# Designing a nanobody against a bacterial sulfurtransferase

The target is a sulfurtransferase from a Piscirickettsiaceae bacterium.

Target sequence: MDISEIELDEYGFMKNHLQWSKAIGQALAKKDEIELTQAHWDIILFMQAYYDQYNHQPNARLFGQAIKKSLGAEKGSSIYLYKLFPDGPLKLANKYAGLPIPPSCI

Starting nanobody, numbered sequentially along the chain: QVQLVESGGGLVQAGGSLRLSCVVSGSTVSDRSFGWYRQAPGKQRELVAAILKSGRTFYVDSVKGRFTISKDNAKKTVYLQMNSLKPEDTADYFCNLLASLGGEEPVWGQGTQVTVSS

Predicted starting complex, target first:
């Protein structure tokens, strides 16, 4: 997937999330050398559902808590999430979901 | 308090179809995101399909093109149409809210068993 026509902000996040597709999410992760598995997609979809519902992102603490309630305690644990998204599960899940960079990640 | 009751499971031959229903009480279905999940014996519960508040749908790769999630706001029901069933689809199926936050936590229902024989 060539993402050269997708407008990204200075942090590499999509400016217009309505242009997002699963292929675009995969291409963004590939540039970070992360191959998205179903486990990653569960978290990315969760973040899209959260943003669709509330029009803002949680902070990192609430991110894990909300995942525990929706997907189960293991998937919301810090250990599980950091294995999938090194350097920041909230940040990277939002990036690959085509959502704005969360304010707490700037 | 949101409550969810699953039904429509059963024994079916490979290649067959089933339609699962999830009746929702204590909330409207039009204003929330929902997921269908499944759990095979000895495995973790996994998301299979989702329908967002906006109406956007998502499917795991193993069911894409075979399963369809939908909702009927008047009946307060979320559906999972399951076509071209395979033995690997055998599991207990559950519905639940997606991206729910505290206060009014839904309780997982008993689920509905789907068994696909070869």

All structures and effects here come from computational predictions assessed at the binding interface, and none is measured.

## CDR2 and CDR3 against the target's helices

What happens when CDR2 takes on a positive charge with F58R? The mutation is predicted to be strongly deleterious. The binder's Phe58 rests on Leu45 in a target helix, whereas with arginine no reliable binding arrangement emerges. A flexible, charged side chain is probably a poor substitute for a ring over this nonpolar spot. The starting design remains the running best.

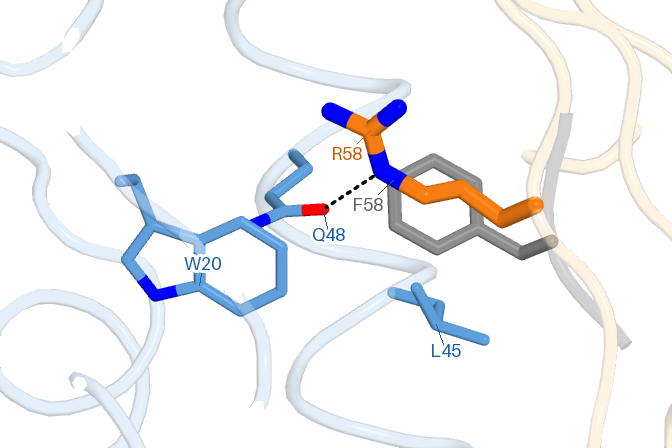
F58R near the target's Trp20, Leu45 and Gln48, with the old side chain gray, the new one orange and target residues blue. Throughout, dashed lines are the polar contacts of just the one model drawn; the description keeps to bonds found in a majority of the models.

How does L52N, also in CDR2, fare? It comes out far behind in the prediction. The binder's Leu52 lies against the target's Gln48, Ala49 and Asp52, and the mutant cannot be placed with confidence. Asparagine is similar in size but polar, which suggests that hydrophobic character matters here.

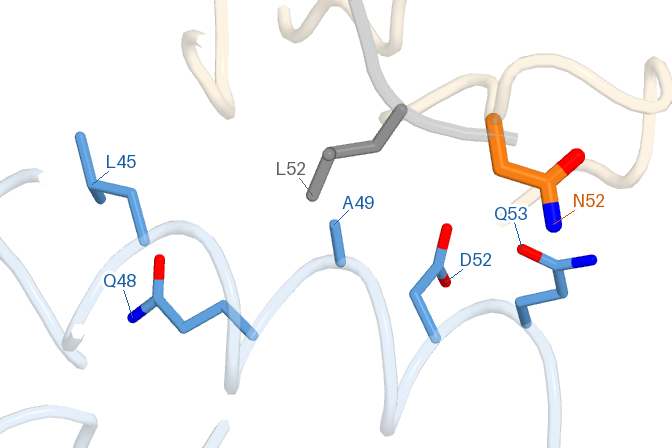
L52N beside the target's Leu45, Gln48, Ala49, Asp52 and Gln53.

What does L98W do in CDR3? It is expected to hurt badly. Leu98 touches the target's Ala49, while the tryptophan mutant has no trustworthy modelled position. The large indole may not fit so close to the helix.

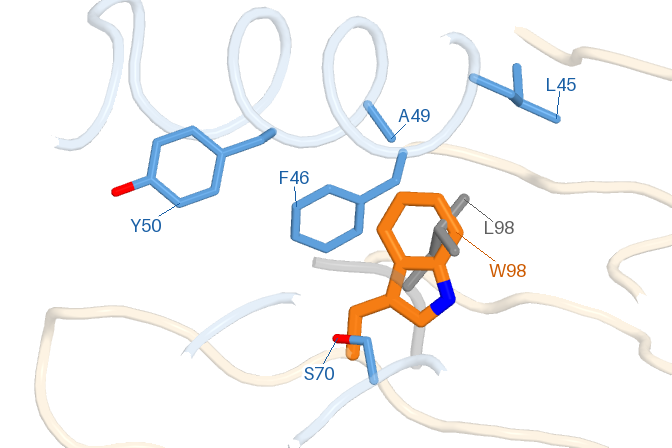
L98W with the target's Leu45, Phe46, Ala49, Tyr50 and Ser70.

And L101P, further along CDR3? This mutant comes out behind in the prediction. Leu101 leans on the target's Tyr50 and Tyr54, but proline only grazes Tyr54. Its short ring probably lacks the reach, and it may also constrain the loop.

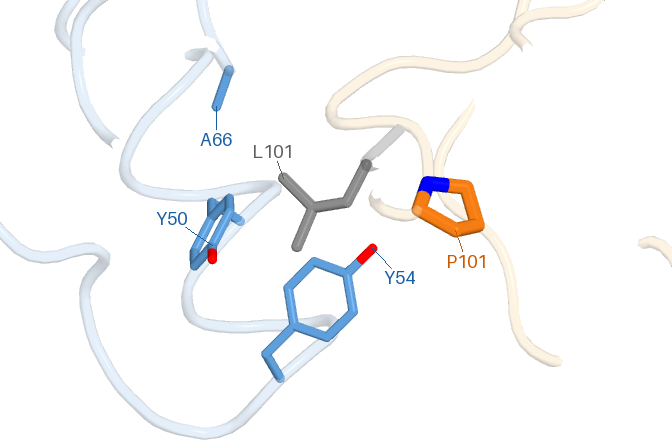
L101P next to the target's Tyr50, Tyr54 and Ala66.

What about a smaller residue at binder position 98, with L98A? The mutation is predicted to be severely deleterious. Where leucine meets the target's Ala49, alanine offers just a methyl group, and the modelled complex becomes uncertain. Taken with L98W, this suggests a space suited to a medium-sized hydrophobic side chain.

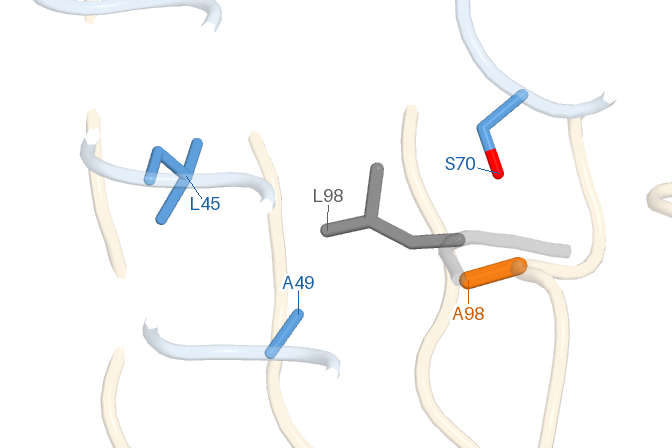
The L98A mutant laid onto the earlier design's pose, with the target's Leu45, Ala49 and Ser70.

Does the hydroxyl added by F58Y make a difference? It is predicted to be neutral, and is not kept. Tyr58 still covers the target's Leu45 and adds a hydrogen bond to Gln38. Elsewhere, the binder's Arg32 gains contact with target Gln53 and its Glu104 bonds to target Tyr54, while its Ala50 leaves Leu45. Preserving the ring seems to matter more than adding a polar bond.

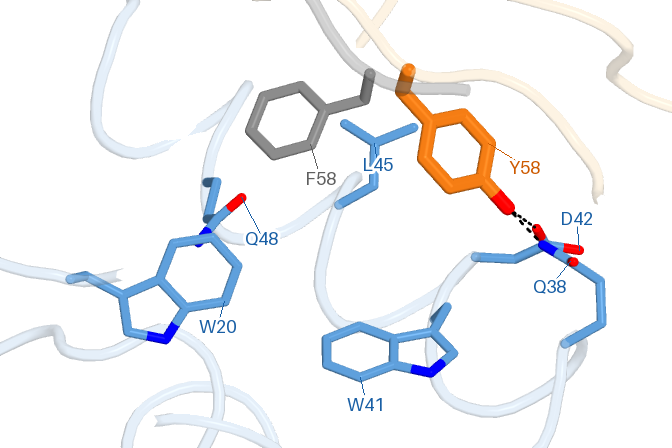
F58Y among the target's Trp20, Gln38, Trp41, Asp42, Leu45 and Gln48.

## Around the rim and across the central patch

What comes of replacing a CDR3 charge through E105I? The prediction is essentially unchanged. Neither glutamate nor isoleucine makes lasting contact with the target, so the new hydrophobic side chain appears to have no partner.

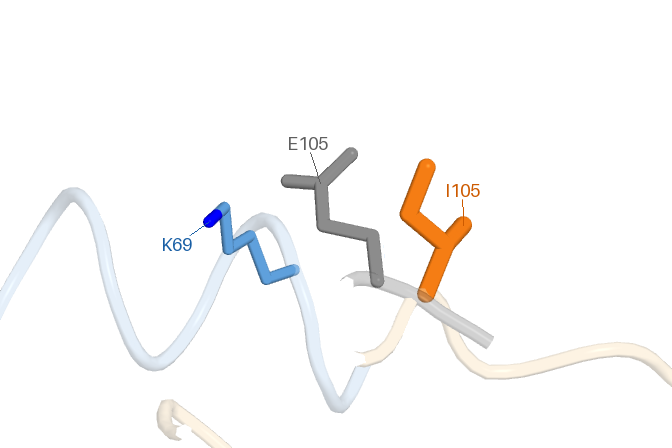
E105I near the target's Lys69.

How does CDR2 respond to an aromatic ring with L52F? The mutant comes out level in the prediction. Phenylalanine keeps the contacts with target Gln48 and Ala49, and trades Asp52 for Leu45. Among other shifts, the binder's Arg56 gains a hydrogen bond to target Gln48, and its Asp31 loses one to target Gln53. A larger hydrophobic group is apparently tolerated, but leucine stays.

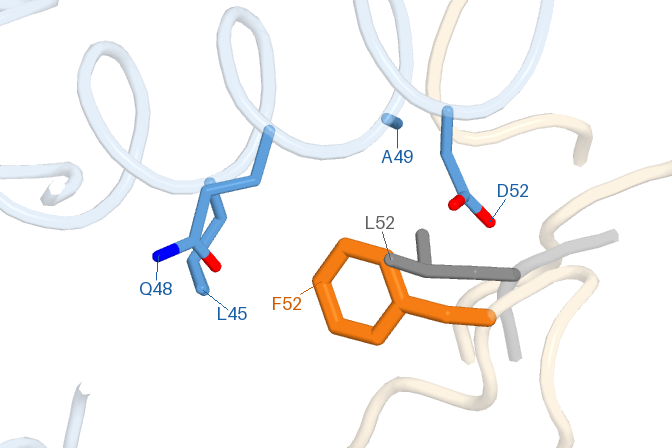
L52F against the target's Leu45, Gln48, Ala49 and Asp52.

Does branching matter in L101I? The swap is predicted to be neutral. Isoleucine reaches the target's Tyr50 and Tyr54 just as leucine does, supporting the idea that proline offers too little nonpolar reach.

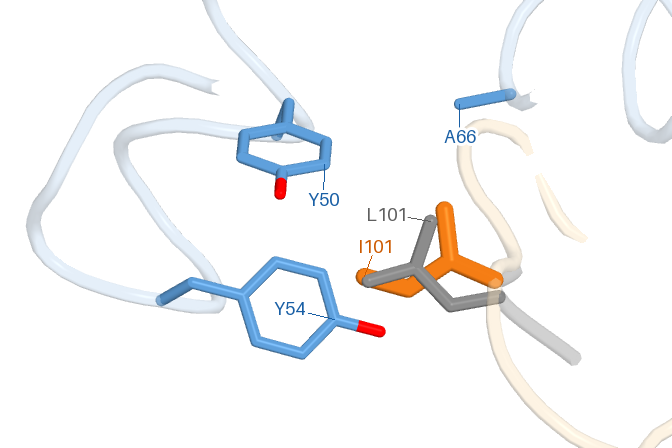
L101I with the target's Tyr50, Tyr54 and Ala66.

What is the effect of A99S in CDR3? It is expected to hurt, so the running best is still the starting design. Ala99 nestles against the target's Phe46, Ala49 and Tyr50, and its backbone hydrogen-bonds to target Tyr54 and Ser70. Serine retains only the Phe46 and Ala49 contacts. A hydroxyl is probably unwelcome in this largely nonpolar setting.

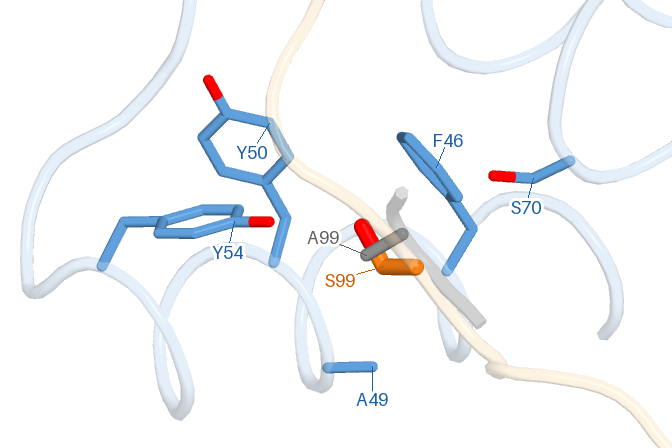
A99S amid the target's Phe46, Ala49, Tyr50, Tyr54 and Ser70.

What if a side chain is removed altogether, as in E105G? This mutant comes out ahead in the prediction and becomes the running best. Glu105 has no stable partner, whereas Gly105 forms backbone-to-backbone hydrogen bonds with the target's Lys68 and Lys69. Since isoleucine also removes the charge without benefit, glycine's flexibility or small size is the likelier cause, letting the two main chains meet.

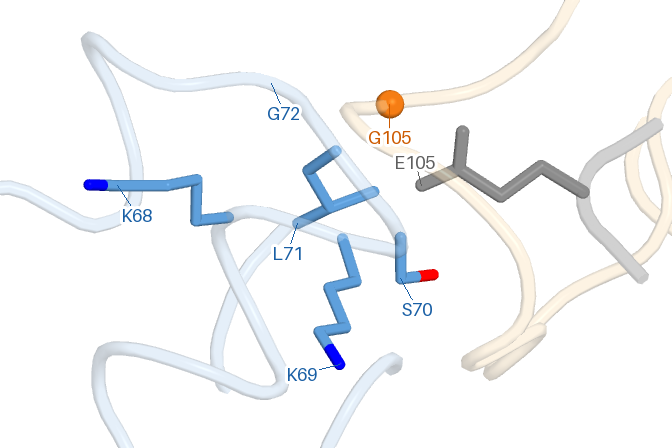
E105G, with the old binder laid onto the new pose, beside the target's Lys68, Lys69, Ser70, Leu71 and Gly72.

## CDR1 and the loops beside it

How does S33A in CDR1 perform on top of E105G? It is predicted to be deleterious and is dropped. Serine and alanine both just brush the target's Ala49 and Gln53, so the contacts do not explain the difference.

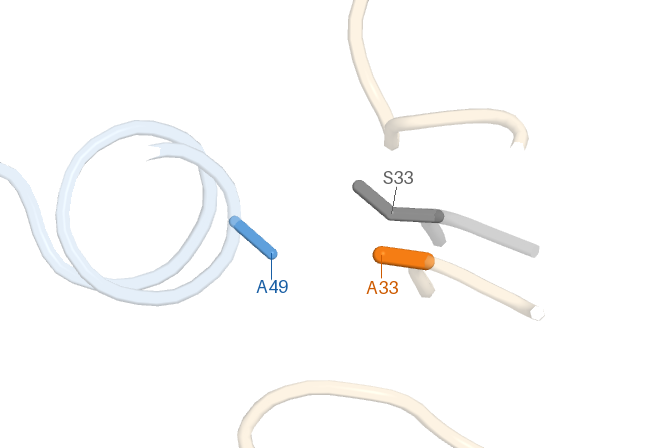
S33A near the target's Ala49.

What does extra bulk in CDR3 do with A99V? It is expected to help, and joins E105G in the running best. Valine keeps alanine's contacts with the target's Phe46, Ala49 and Tyr50 and also reaches Gln53. The backbone hydrogen bond to target Ser70 passes from binder residue 99 to Ser100. The binder's Asp31 and Arg32 lose their bonds to Gln53, and its Leu101 leaves Tyr50. Fuller nonpolar filling plausibly outweighs these losses, which also fits the result for serine.

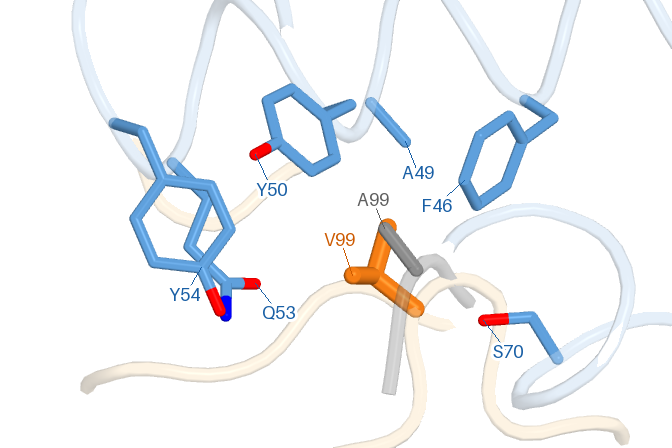
A99V surrounded by the target's Phe46, Ala49, Tyr50, Gln53, Tyr54 and Ser70.

Where does L52V leave CDR2? The mutant falls behind the running best in the prediction and is discarded. Valine touches the target's Ala49 and Asp52, as leucine does in this background, but the binder's Arg56 loses a hydrogen bond to the backbone of target His17. The shorter side chain may fill the site less snugly.

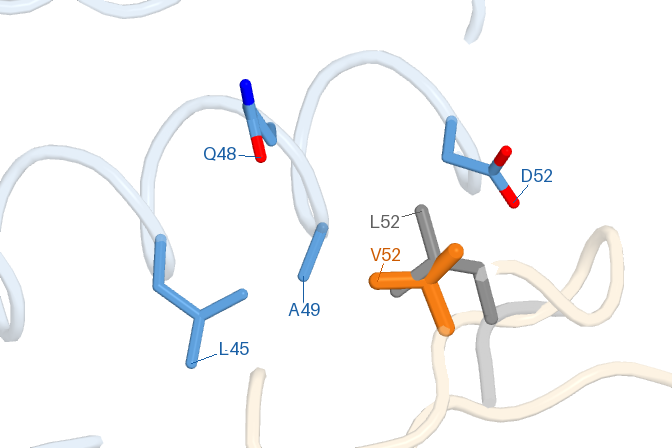
L52V with the target's Leu45, Gln48, Ala49 and Asp52.

What follows from R32N in CDR1? The mutation is predicted to be beneficial and is carried forward with E105G/A99V. Asparagine, like arginine, hardly meets the target's Gln53. However, the binder's Ser33 now hydrogen-bonds to Gln53 through both backbone and side chain, and its Leu101 gains contact with target Tyr54. Binder Arg56 loses its bond to target His17, and binder Ser100 its packing against target Ser70. The benefit therefore looks indirect, perhaps arising from a better-seated CDR1.

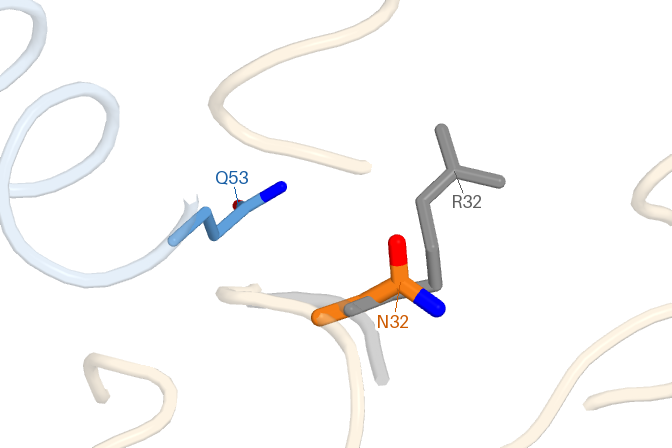
R32N near the target's Gln53.

And its neighbour, D31S? No real change is expected, and the mutation is not adopted. Aspartate and serine each only skim the target's Gln53, so the charge here seems to contribute little.

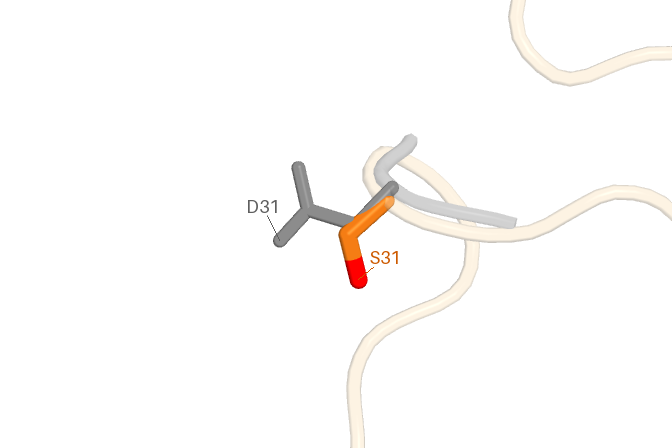
D31S, with no target residue close enough to be drawn.

## What the target wants from a binder

The best design overall carries R32N/A99V/E105G and comes out far ahead of the start, with a confidently predicted interface.

Its sequence: QVQLVESGGGLVQAGGSLRLSCVVSGSTVSDNSFGWYRQAPGKQRELVAAILKSGRTFYVDSVKGRFTISKDNAKKTVYLQMNSLKPEDTADYFCNLLVSLGGEGPVWGQGTQVTVSS

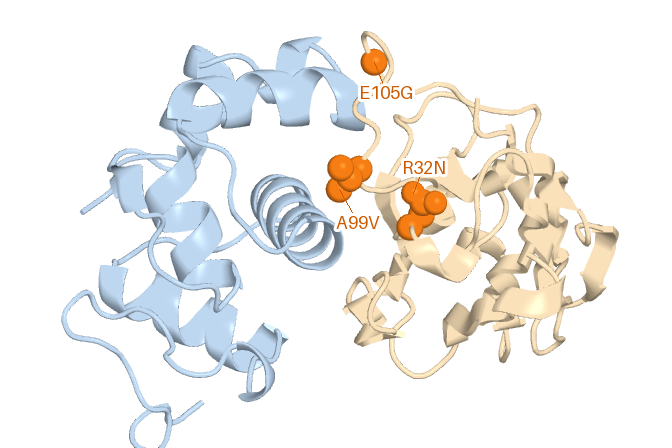
The whole final complex, with the target pale blue, the binder pale orange and the side chains that differ from the start as orange spheres.

The predictions favor hydrophobic side chains of well-matched size over the target's helical patch of Leu45, Phe46, Ala49 and Tyr50. On the binder, that means an aromatic ring at 58, leucine or phenylalanine at 52, leucine at 98 and valine at 99. Leucine or isoleucine suits binder position 101, near the target's Tyr54.

Polar contacts border this core in the final model. The binder's Ser33 hydrogen-bonds to target Gln53, its Lys53 backbone and Ser54 to target Asp52, and its Ser100 backbone to target Ser70. Framework Asp61 forms a salt bridge with target Lys22. Of these binder residues, only Ser33 is tested by mutation. The predictions also favor glycine at 105 and asparagine at 32, probably for the way they let their loops settle.

The changes they disfavor are arginine at 58, asparagine or valine at 52, tryptophan or alanine at 98, serine at 99, proline at 101 and alanine at 33.